# Fitting a nanobody to excinuclease ABC subunit A

A tryptophan sits on a loop of our target, excinuclease ABC subunit A from Neisseria, at a site otherwise rich in arginines. We follow a nanobody against this surface, comparing each mutant with the current lead, the best design so far. Every structure and outcome here is computed, and none is measured.

Target sequence: MGEGRKINNKGKNEAYMCSASAALNSKEAHEVLNPAIKVSYGSTGNQTLVSRQVANAVRKTPDETCQRAFLSAVKRFQSSAVKQNAKSVRLVSYFDKQTKGGSEYECHIGTWNSRVVLKGSLH

Starting nanobody: QVQLVESGGGVVQPGRSLRLSCAASGFTDETALVGWYRQAPGKQRELVASIEIIFGDTNYADSVKGRFTISRDNSKNTMYLQMNSLKPEDTAVYYCATLTDNSRSDGISYHWGQGTQVTVSS

Predicted complex (target, then binder):
């Protein structure tokens, strides 16, 4: 039930706004994310990193491919947290270098891949 | 920075096999996908096979399903494409590629190898 809502598609790629909580609460998230590193979505601290991730889009629904790309980006932030001995990450949407707080992430779907861009801070 | 070197191309008869290798300077936790693409003369570059690093999901072009297999060495530095039952329409330059999040752009950011020619003579 993490189905995103389609947004204005003047370009060639489809673009969606998707629920971060649905992705983070999914069975897939439980299987791949590190439970020792807390994930908070909607705001960040002052010093941030950016992660740009993709997933296979062929033969997947928009929901499936966008969730895969989103969780890959979250996993990357968790790996950075482990390296820095942090216990949590705070994430927001950052597609096109536009910071968006709140509960959604932006996902673009091309011919072969979906794309998600997040900004985050380690705590 | 990732540098990619393909090998294993050549000229083979229809029905034979080839194994392509892609040696990378390093796949990192920043690498989202690795894959093989091909371009025949006069055609656009097309996906042949790819594999997601975290989820392990594979994707194949319909034209190669059941014949080609993508795999990675657990060392994470080498990707393979096993190509069985080769056909003349498989003739193309084959490129390995990775996608990483170190791009300065939010579009698709690929790191490409130089390519290796595969020719299946009838």
């Amino acid at each position: 039930m993490g189905e995103g809502r389609k947004i204005n598609n003047k370009g060639k790629n489809e673009a969606y706004m998707c629920s971060a909580s649905a992705a983070l609460n999914s069975k897939e998230a439980h299987e791949v994310l590190n439970p020792a590193i807390k994930v908070s979505y909607g705001s960040t601290g002052n010093q941030t990193l950016v992660s740009r991730q993709v997933a296979n889009a062929v033969r997947k629904t928009p929901d499936e491919t966008c969730q895969r790309a989103f969780l890959s980006a979250v996993k990357r932030f968790q790996s950075s947290a482990v390296k820095q001995n942090a216990k949590s990450v705070r994430l927001v949407s950052y597609f096109d270098k536009q910071t968006k707080g709140g509960s959604e992430y932006e996902c673009h779907i091309g011919t072969w891949n979906s794309r998600v861009v997040l900004k985050g801070s380690l705590h | 920075q990732v540098q990619l070197v393909e090998s294993g191309g050549g000229v083979v008869q229809p029905g034979r096999s080839l194994r392509l290798s892609c040696a990378a300077s390093g796949f990192t936790d920043e690498t989202a996908l690795v894959g093989w693409y091909r371009q025949a003369p006069g055609k656009q570059r097309e996906l042949v096979a790819s594999i997601e690093i975290i989820f392990g999901d594979t994707n194949y072009a319909d034209s190669v399903k059941g014949r080609f297999t993508i795999s990675r060495d657990n060392s994470k530095n080498t990707m393979y494409l096993q190509m069985n039952s080769l056909k003349p329409e498989d003739t193309a330059v084959y490129y390995c590629a990775t996608l990483t999040d170190n791009s300065r752009s939010d579009g698709i950011s690929y790191h490409w190898g130089q390519g290796t020619q595969v020719t299946v003579s009838s």

Numbering is sequential along each chain and follows no antibody scheme.

## 1. Phe55Tyr and Gly107Asp

In the binder's CDR2 loop, Phe55 rests against target Val32, Arg68 and Leu71, while Gly107 in CDR3 grazes target Arg115. With both mutations, engagement is predicted to be impaired.

Tyr55 trades target Leu71 for Ser72, and Asp107 finds no steady partner. The added hydroxyl may suit this partly greasy patch poorly, though either mutation could be responsible.

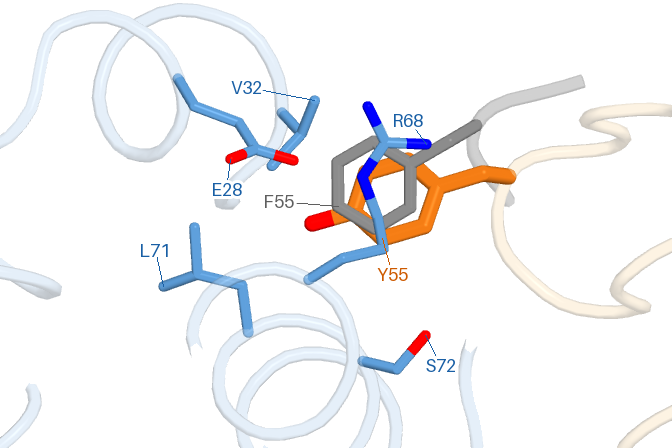
Phe55Tyr, with the old side chain gray, the new one orange, and target residues including Val32, Arg68 and Leu71 blue. Throughout, dashed lines are the polar contacts of just the one model drawn; some don't hold up in repeat predictions, and the text doesn't count them.

## 2. Phe55Tyr and Ser105Tyr

The same Phe55 mutation now accompanies a change at CDR3's Ser105, which brushes target Arg52. This mutant is predicted to be affinity-lowering.

Tyr55 keeps the original partners and adds target Ser72, while Tyr105 only skims target Arg115. Binder Asp101 loses its salt bridge to target Arg76. Tyr55 is the common suspect, but it is not tested alone.

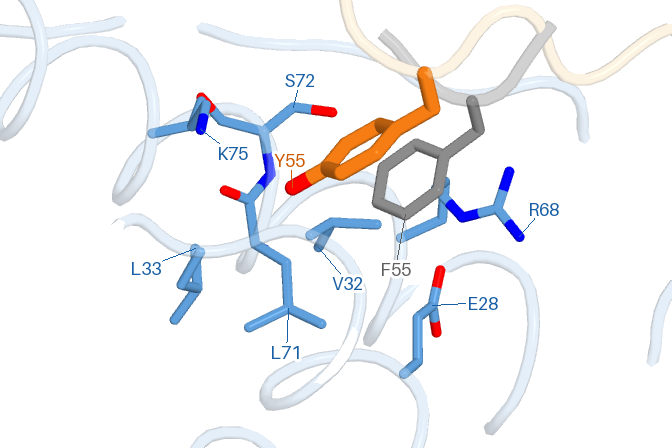
Phe55Tyr among target Val32, Arg68, Leu71, Ser72 and Lys75.

## 3. Ser109Phe

Ser109 in CDR3 has no lasting contact with the target. With phenylalanine here, the nanobody is expected to bind about as tightly as the current lead, still the starting design.

The ring finds no partner either, which probably explains the indifference. The mutation is left behind.

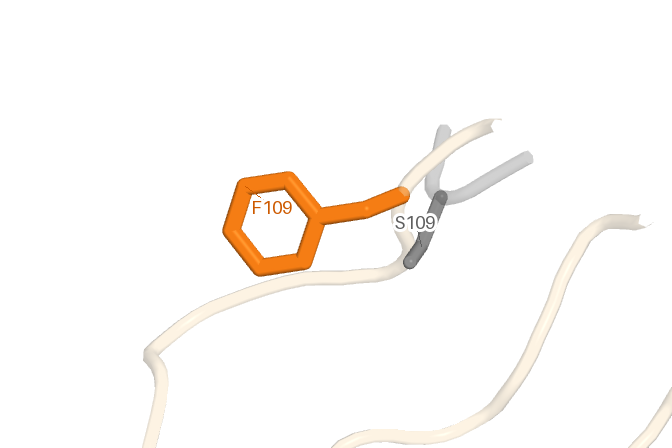
Ser109Phe, with no target residue near enough to draw.

## 4. Ala32Ile and Glu52Pro

Ala32 in CDR1 lightly touches target Gln53 and Val54. Glu52 in CDR2 lies against target Ala55 and Asn56, hydrogen-bonds to the latter's backbone, and forms salt bridges with target Lys60 and Arg68. Predicted affinity after both mutations is improved, making this the current lead.

Ile32 settles onto target Gln53 and Val54, while Pro52 keeps only the packing against Asn56. Better filling of space and a stiffer loop may together outweigh the lost polar bonds.

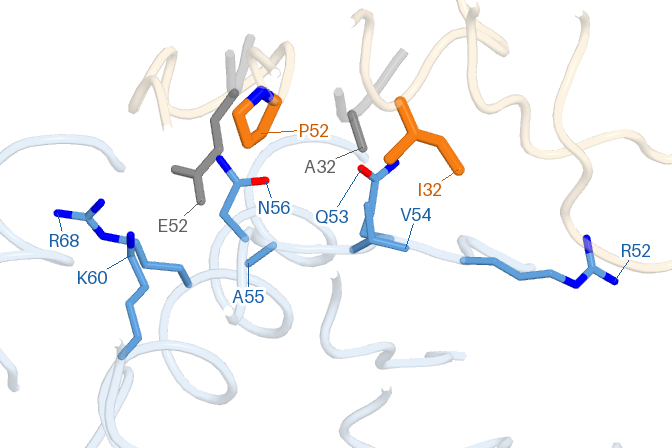
Glu52Pro and Ala32Ile beside target Gln53, Val54, Asn56, Lys60 and Arg68.

## 5. Thr58Gln

Thr58 in CDR2 just reaches target Asn56. If the binder takes on Thr58Gln, its engagement is predicted to be enhanced, so the mutation is carried forward.

Gln58's own contact remains faint, but neighbouring Asp57 gains a hydrogen bond to target Asn56. The benefit may be indirect, through a small adjustment of the loop.

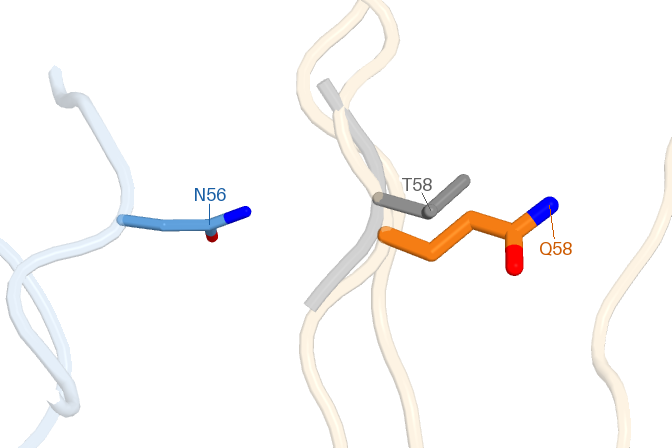
Thr58Gln next to target Asn56.

## 6. Phe55Gly

In the current lead, Phe55 nestles among target Glu28, Val32, Arg68 and Leu71. The glycine mutant is modelled as strongly affinity-lowering.

Gly55 holds none of these contacts, the nanobody shifts position, and its Ile54 leaves target Ser72. The ring appears to anchor CDR2 against the target's helices.

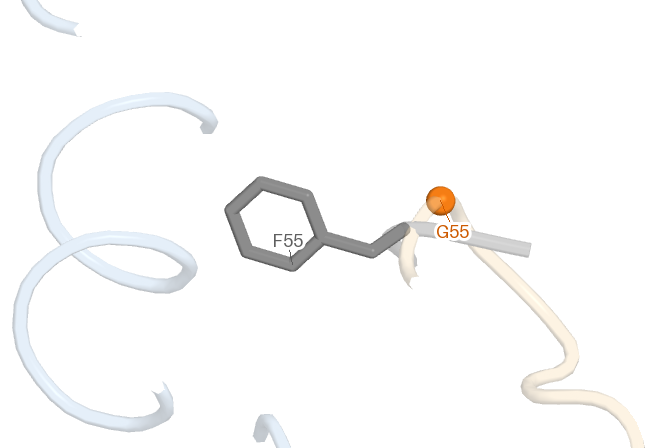
Phe55Gly, with the old binder laid onto the new pose and no target residue near enough to draw.

## 7. Asp101Tyr and Gly107Tyr

Asp101 in CDR3 grips target Arg52 through packing, a salt bridge and a hydrogen bond to its backbone. Gly107 grazes the same arginine. As for this mutant, it is predicted to bind far more loosely.

Tyr101 leans on target Val50 and Arg52 without either polar bond, and Tyr107 has no steady contact. Losing the charge pair is a plausible cause, although the mutations are not separated.

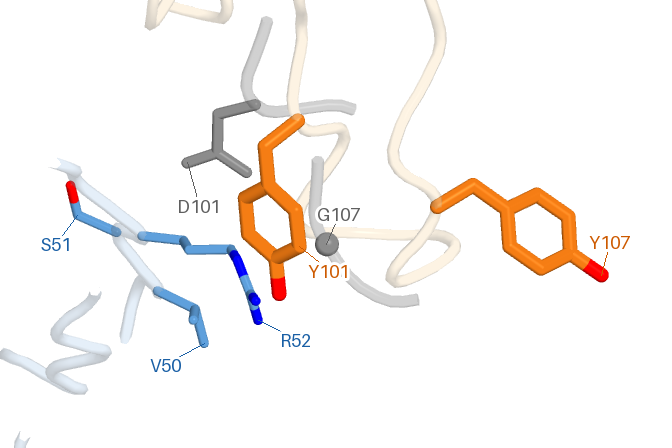
Asp101Tyr and Gly107Tyr with target Val50, Ser51 and Arg52.

## 8. Pro52Asp

Binder Pro52 rests on target Asn56. Computed affinity after Pro52Asp is reduced.

Asp52 only brushes target Ala55, Asn56, Arg68 and Ser72. The pose moves, and binder Leu33 comes off target Val54. Aspartate may give up proline's rigidity without earning a salt bridge in return.

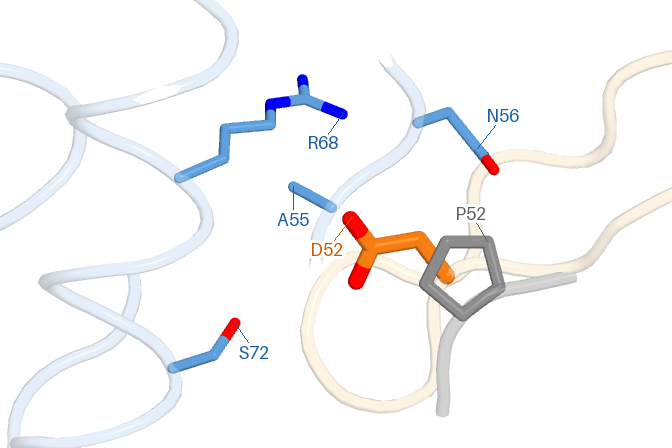
Pro52Asp near target Ala55, Asn56, Arg68 and Ser72.

## 9. Asn59Ser and Asp101Asn

Asn59 in CDR2 lies against target Asn56 and Val58, while Asp101 holds target Arg52. With both replaced, engagement is expected to be severely impaired.

Ser59 retains only target Asn56. Asn101 still touches Arg52 but loses the salt bridge and hydrogen bond. Asparagine is nearly aspartate's shape, so charge may be what matters, though Ser59 could share the blame.

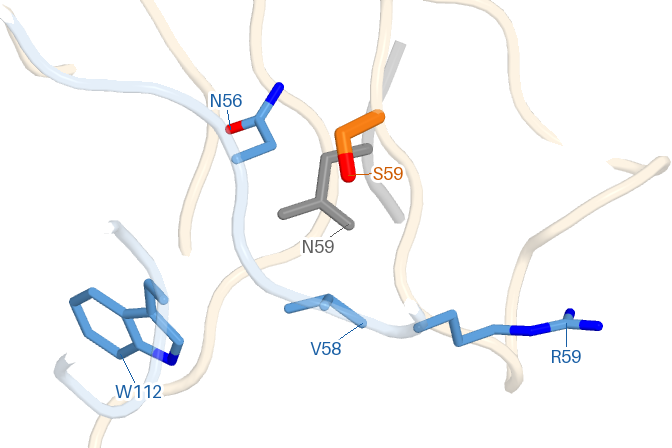
Asn59Ser with target Asn56, Val58, Arg59 and Trp112.

## 10. Ser103Glu and Arg104Ser

Neither Ser103 nor Arg104 in CDR3 touches the target consistently. The double mutant is predicted to be affinity-enhancing and becomes the current lead.

Glu103 skims target Val50 and Arg52, Ser104 stays free, and binder Phe55 gains contact with target Ser72 and Lys75. Both mutations make CDR3 more negative, which probably suits this positively charged surface.

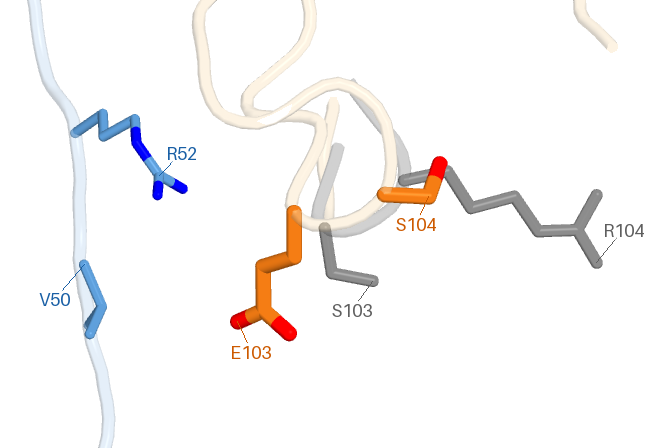
Ser103Glu and Arg104Ser near target Val50 and Arg52.

## 11. Ile54His and Asp101Glu

Ile54 in CDR2 fits among target Gln53, Ser72, Lys75 and Arg76, and Asp101 pairs with target Arg52. With these mutations, the modelled nanobody binds much more loosely.

His54 keeps only Arg76, adding a hydrogen bond to it. Glu101 still bonds to Arg52's backbone but loses the salt bridge. Poorer packing, an overlong acid or both could explain the drop.

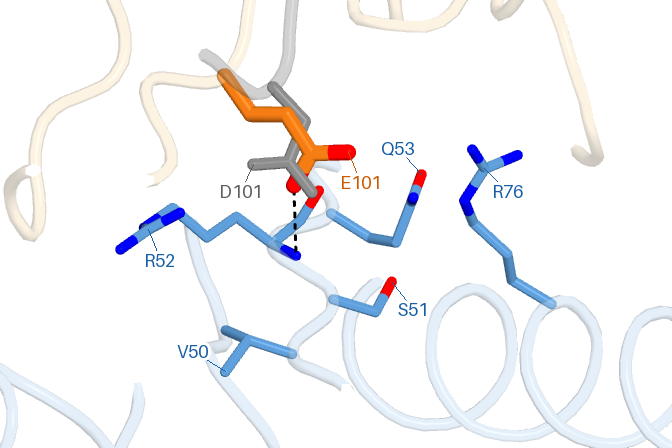
Asp101Glu with target Ser51, Arg52, Gln53 and Arg76.

## 12. Asp106Gly and Ile108Lys

In CDR3, Asp106 has no steady partner, while Ile108 lies against target Arg52 and Arg115. Predicted affinity after both mutations is sharply reduced.

Neither new residue holds on to the target. Lysine is probably repelled by the arginines, and removing an aspartate may worsen the charge mismatch.

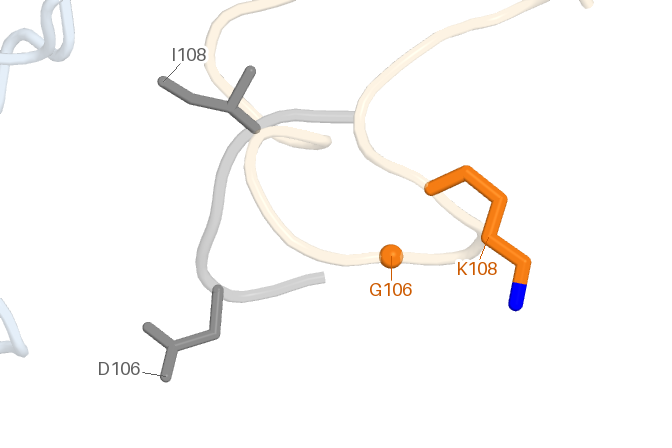
Ile108Lys and Asp106Gly, with the old binder laid onto the new pose and no target residue near enough to draw.

## 13. Pro52Glu

Binder Pro52 now only grazes target Val54 and Asn56. If the original glutamate returns, engagement is predicted to be greatly impaired.

Glu52 hydrogen-bonds to target Ser72 but does not recover its former salt bridges. This reversal isolates proline's value in the current lead, which may lie in shaping the loop.

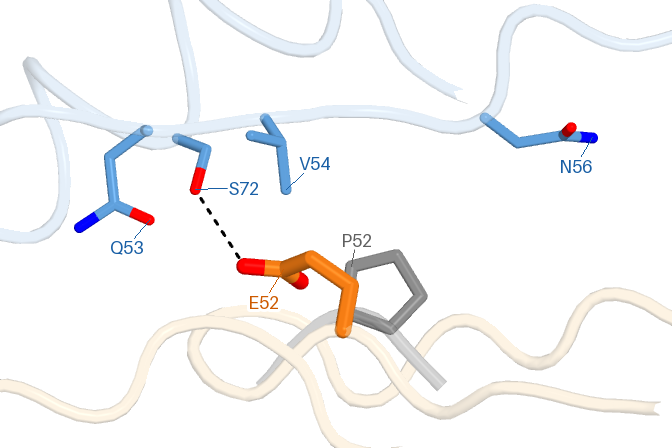
Pro52Glu among target Gln53, Val54, Asn56 and Ser72.

## 14. Leu33Phe

Leu33 in CDR1 sits on target Val54. The phenylalanine mutant is computed to be affinity-lowering.

Phe33 keeps Val54 and reaches target Asn113, while binder Ile108 loses target Arg52. The contacts do not clearly explain the result, though the larger ring might disturb CDR3.

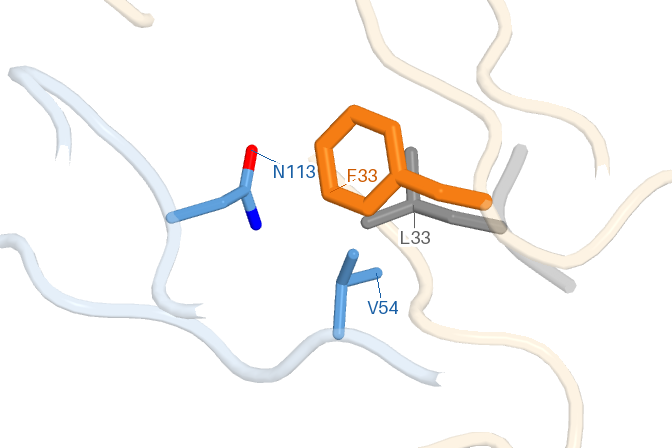
Leu33Phe beside target Val54 and Asn113.

## 15. Ile108Met

Binder Ile108 leans on target Arg52 and Arg115. With methionine there, the nanobody is expected to bind much like the current lead, which stays in place.

Met108 keeps both arginines and adds target Val54. Either hydrophobic side chain seems able to cover this spot.

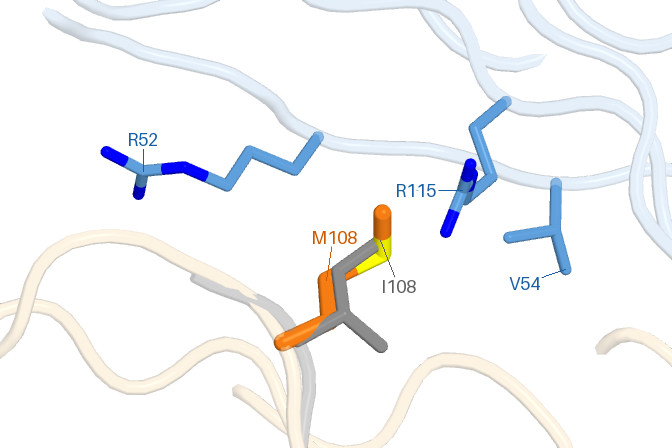
Ile108Met with target Arg52, Val54 and Arg115.

## 16. Ile32Trp and Asn59Ser

Binder Ile32 covers target Gln53 and Val54, and Asn59 meets target Asn56. Modelled affinity after both mutations is greatly reduced.

The nanobody shifts, leaving Trp32 in faint contact with target Arg52 and Ser59 hardly reaching Asn56. Tryptophan may be too bulky, but Ser59 also appears in mutant 9 and remains a suspect.

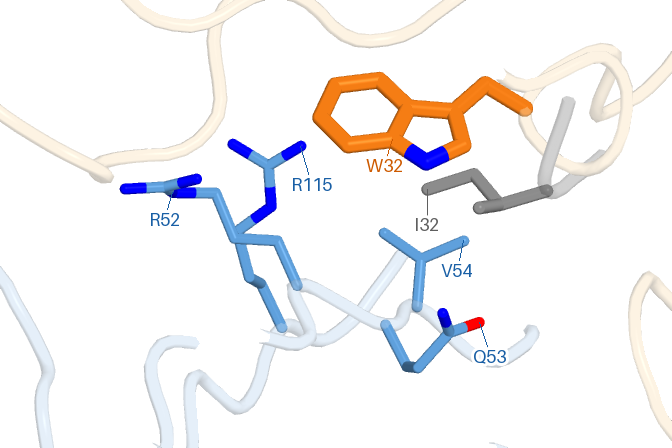
Ile32Trp with target Arg52, Gln53, Val54 and Arg115.

## 17. Asp29Ser and Pro52Asp

Asp29 in CDR1 brushes target Arg76 and Lys83, as Pro52 does target Val54 and Asn56. If the binder takes on both mutations, engagement is expected to be impaired.

Ser29's backbone hydrogen-bonds to Arg76, but Asp52 makes only glancing contacts. The pose shifts, and binder Leu33 and Ile54 lose packing. As in mutant 8, removing proline may unsettle CDR2.

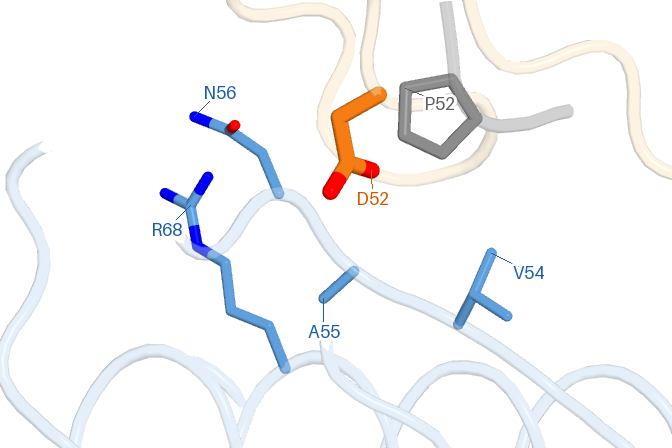
Pro52Asp near target Val54, Ala55, Asn56 and Arg68.

## 18. Tyr110Phe

Tyr110 in CDR3 rests against the target's loop tryptophan, Trp112, and hydrogen-bonds to target Asn113. This mutant is predicted to be strongly affinity-lowering.

Phe110 keeps the ring contact but loses the hydrogen bond, and the binder's own Trp112 parts from target Trp112. Since only a hydroxyl is removed, its bond likely helps hold this region in place.

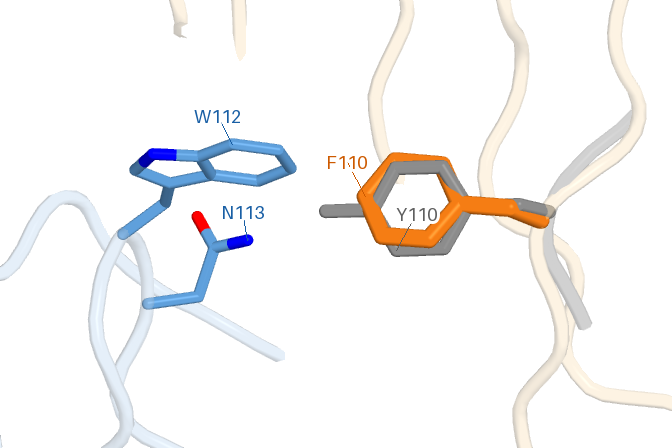
Tyr110Phe beside target Trp112 and Asn113.

## What this target wants

The best design is mutant 10, carrying Ala32Ile, Glu52Pro, Thr58Gln, Ser103Glu and Arg104Ser. It is predicted to bind far better than the start, with a confidently modelled interface.

Final sequence: QVQLVESGGGVVQPGRSLRLSCAASGFTDETILVGWYRQAPGKQRELVASIPIIFGDQNYADSVKGRFTISRDNSKNTMYLQMNSLKPEDTAVYYCATLTDNESSDGISYHWGQGTQVTVSS

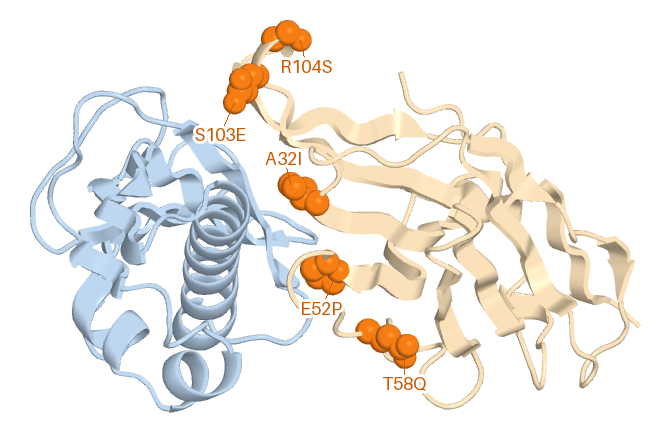
The final complex, with the target pale blue, the binder pale orange, and side chains that differ from the start as orange spheres.

Single mutations give the firmest lessons. The predictions favor binder Phe55 against the target's helices, Tyr110 with its hydroxyl at target Asn113, proline over an acid at 52, and glutamine over threonine at 58.

They also favor medium-sized hydrophobic side chains at binder positions 32, 33, 54 and 108, asparagine at 59, a short acid at 101 facing target Arg52, and a more negative CDR3, although much of this evidence comes from paired mutations. Framework Tyr37 and Leu47 contact target Trp112 but are untested.

For predicted affinity, avoid bulky rings at binder positions 32 and 33, added positive charge near the target's arginines, and the loss of either Phe55's ring or Tyr110's hydroxyl.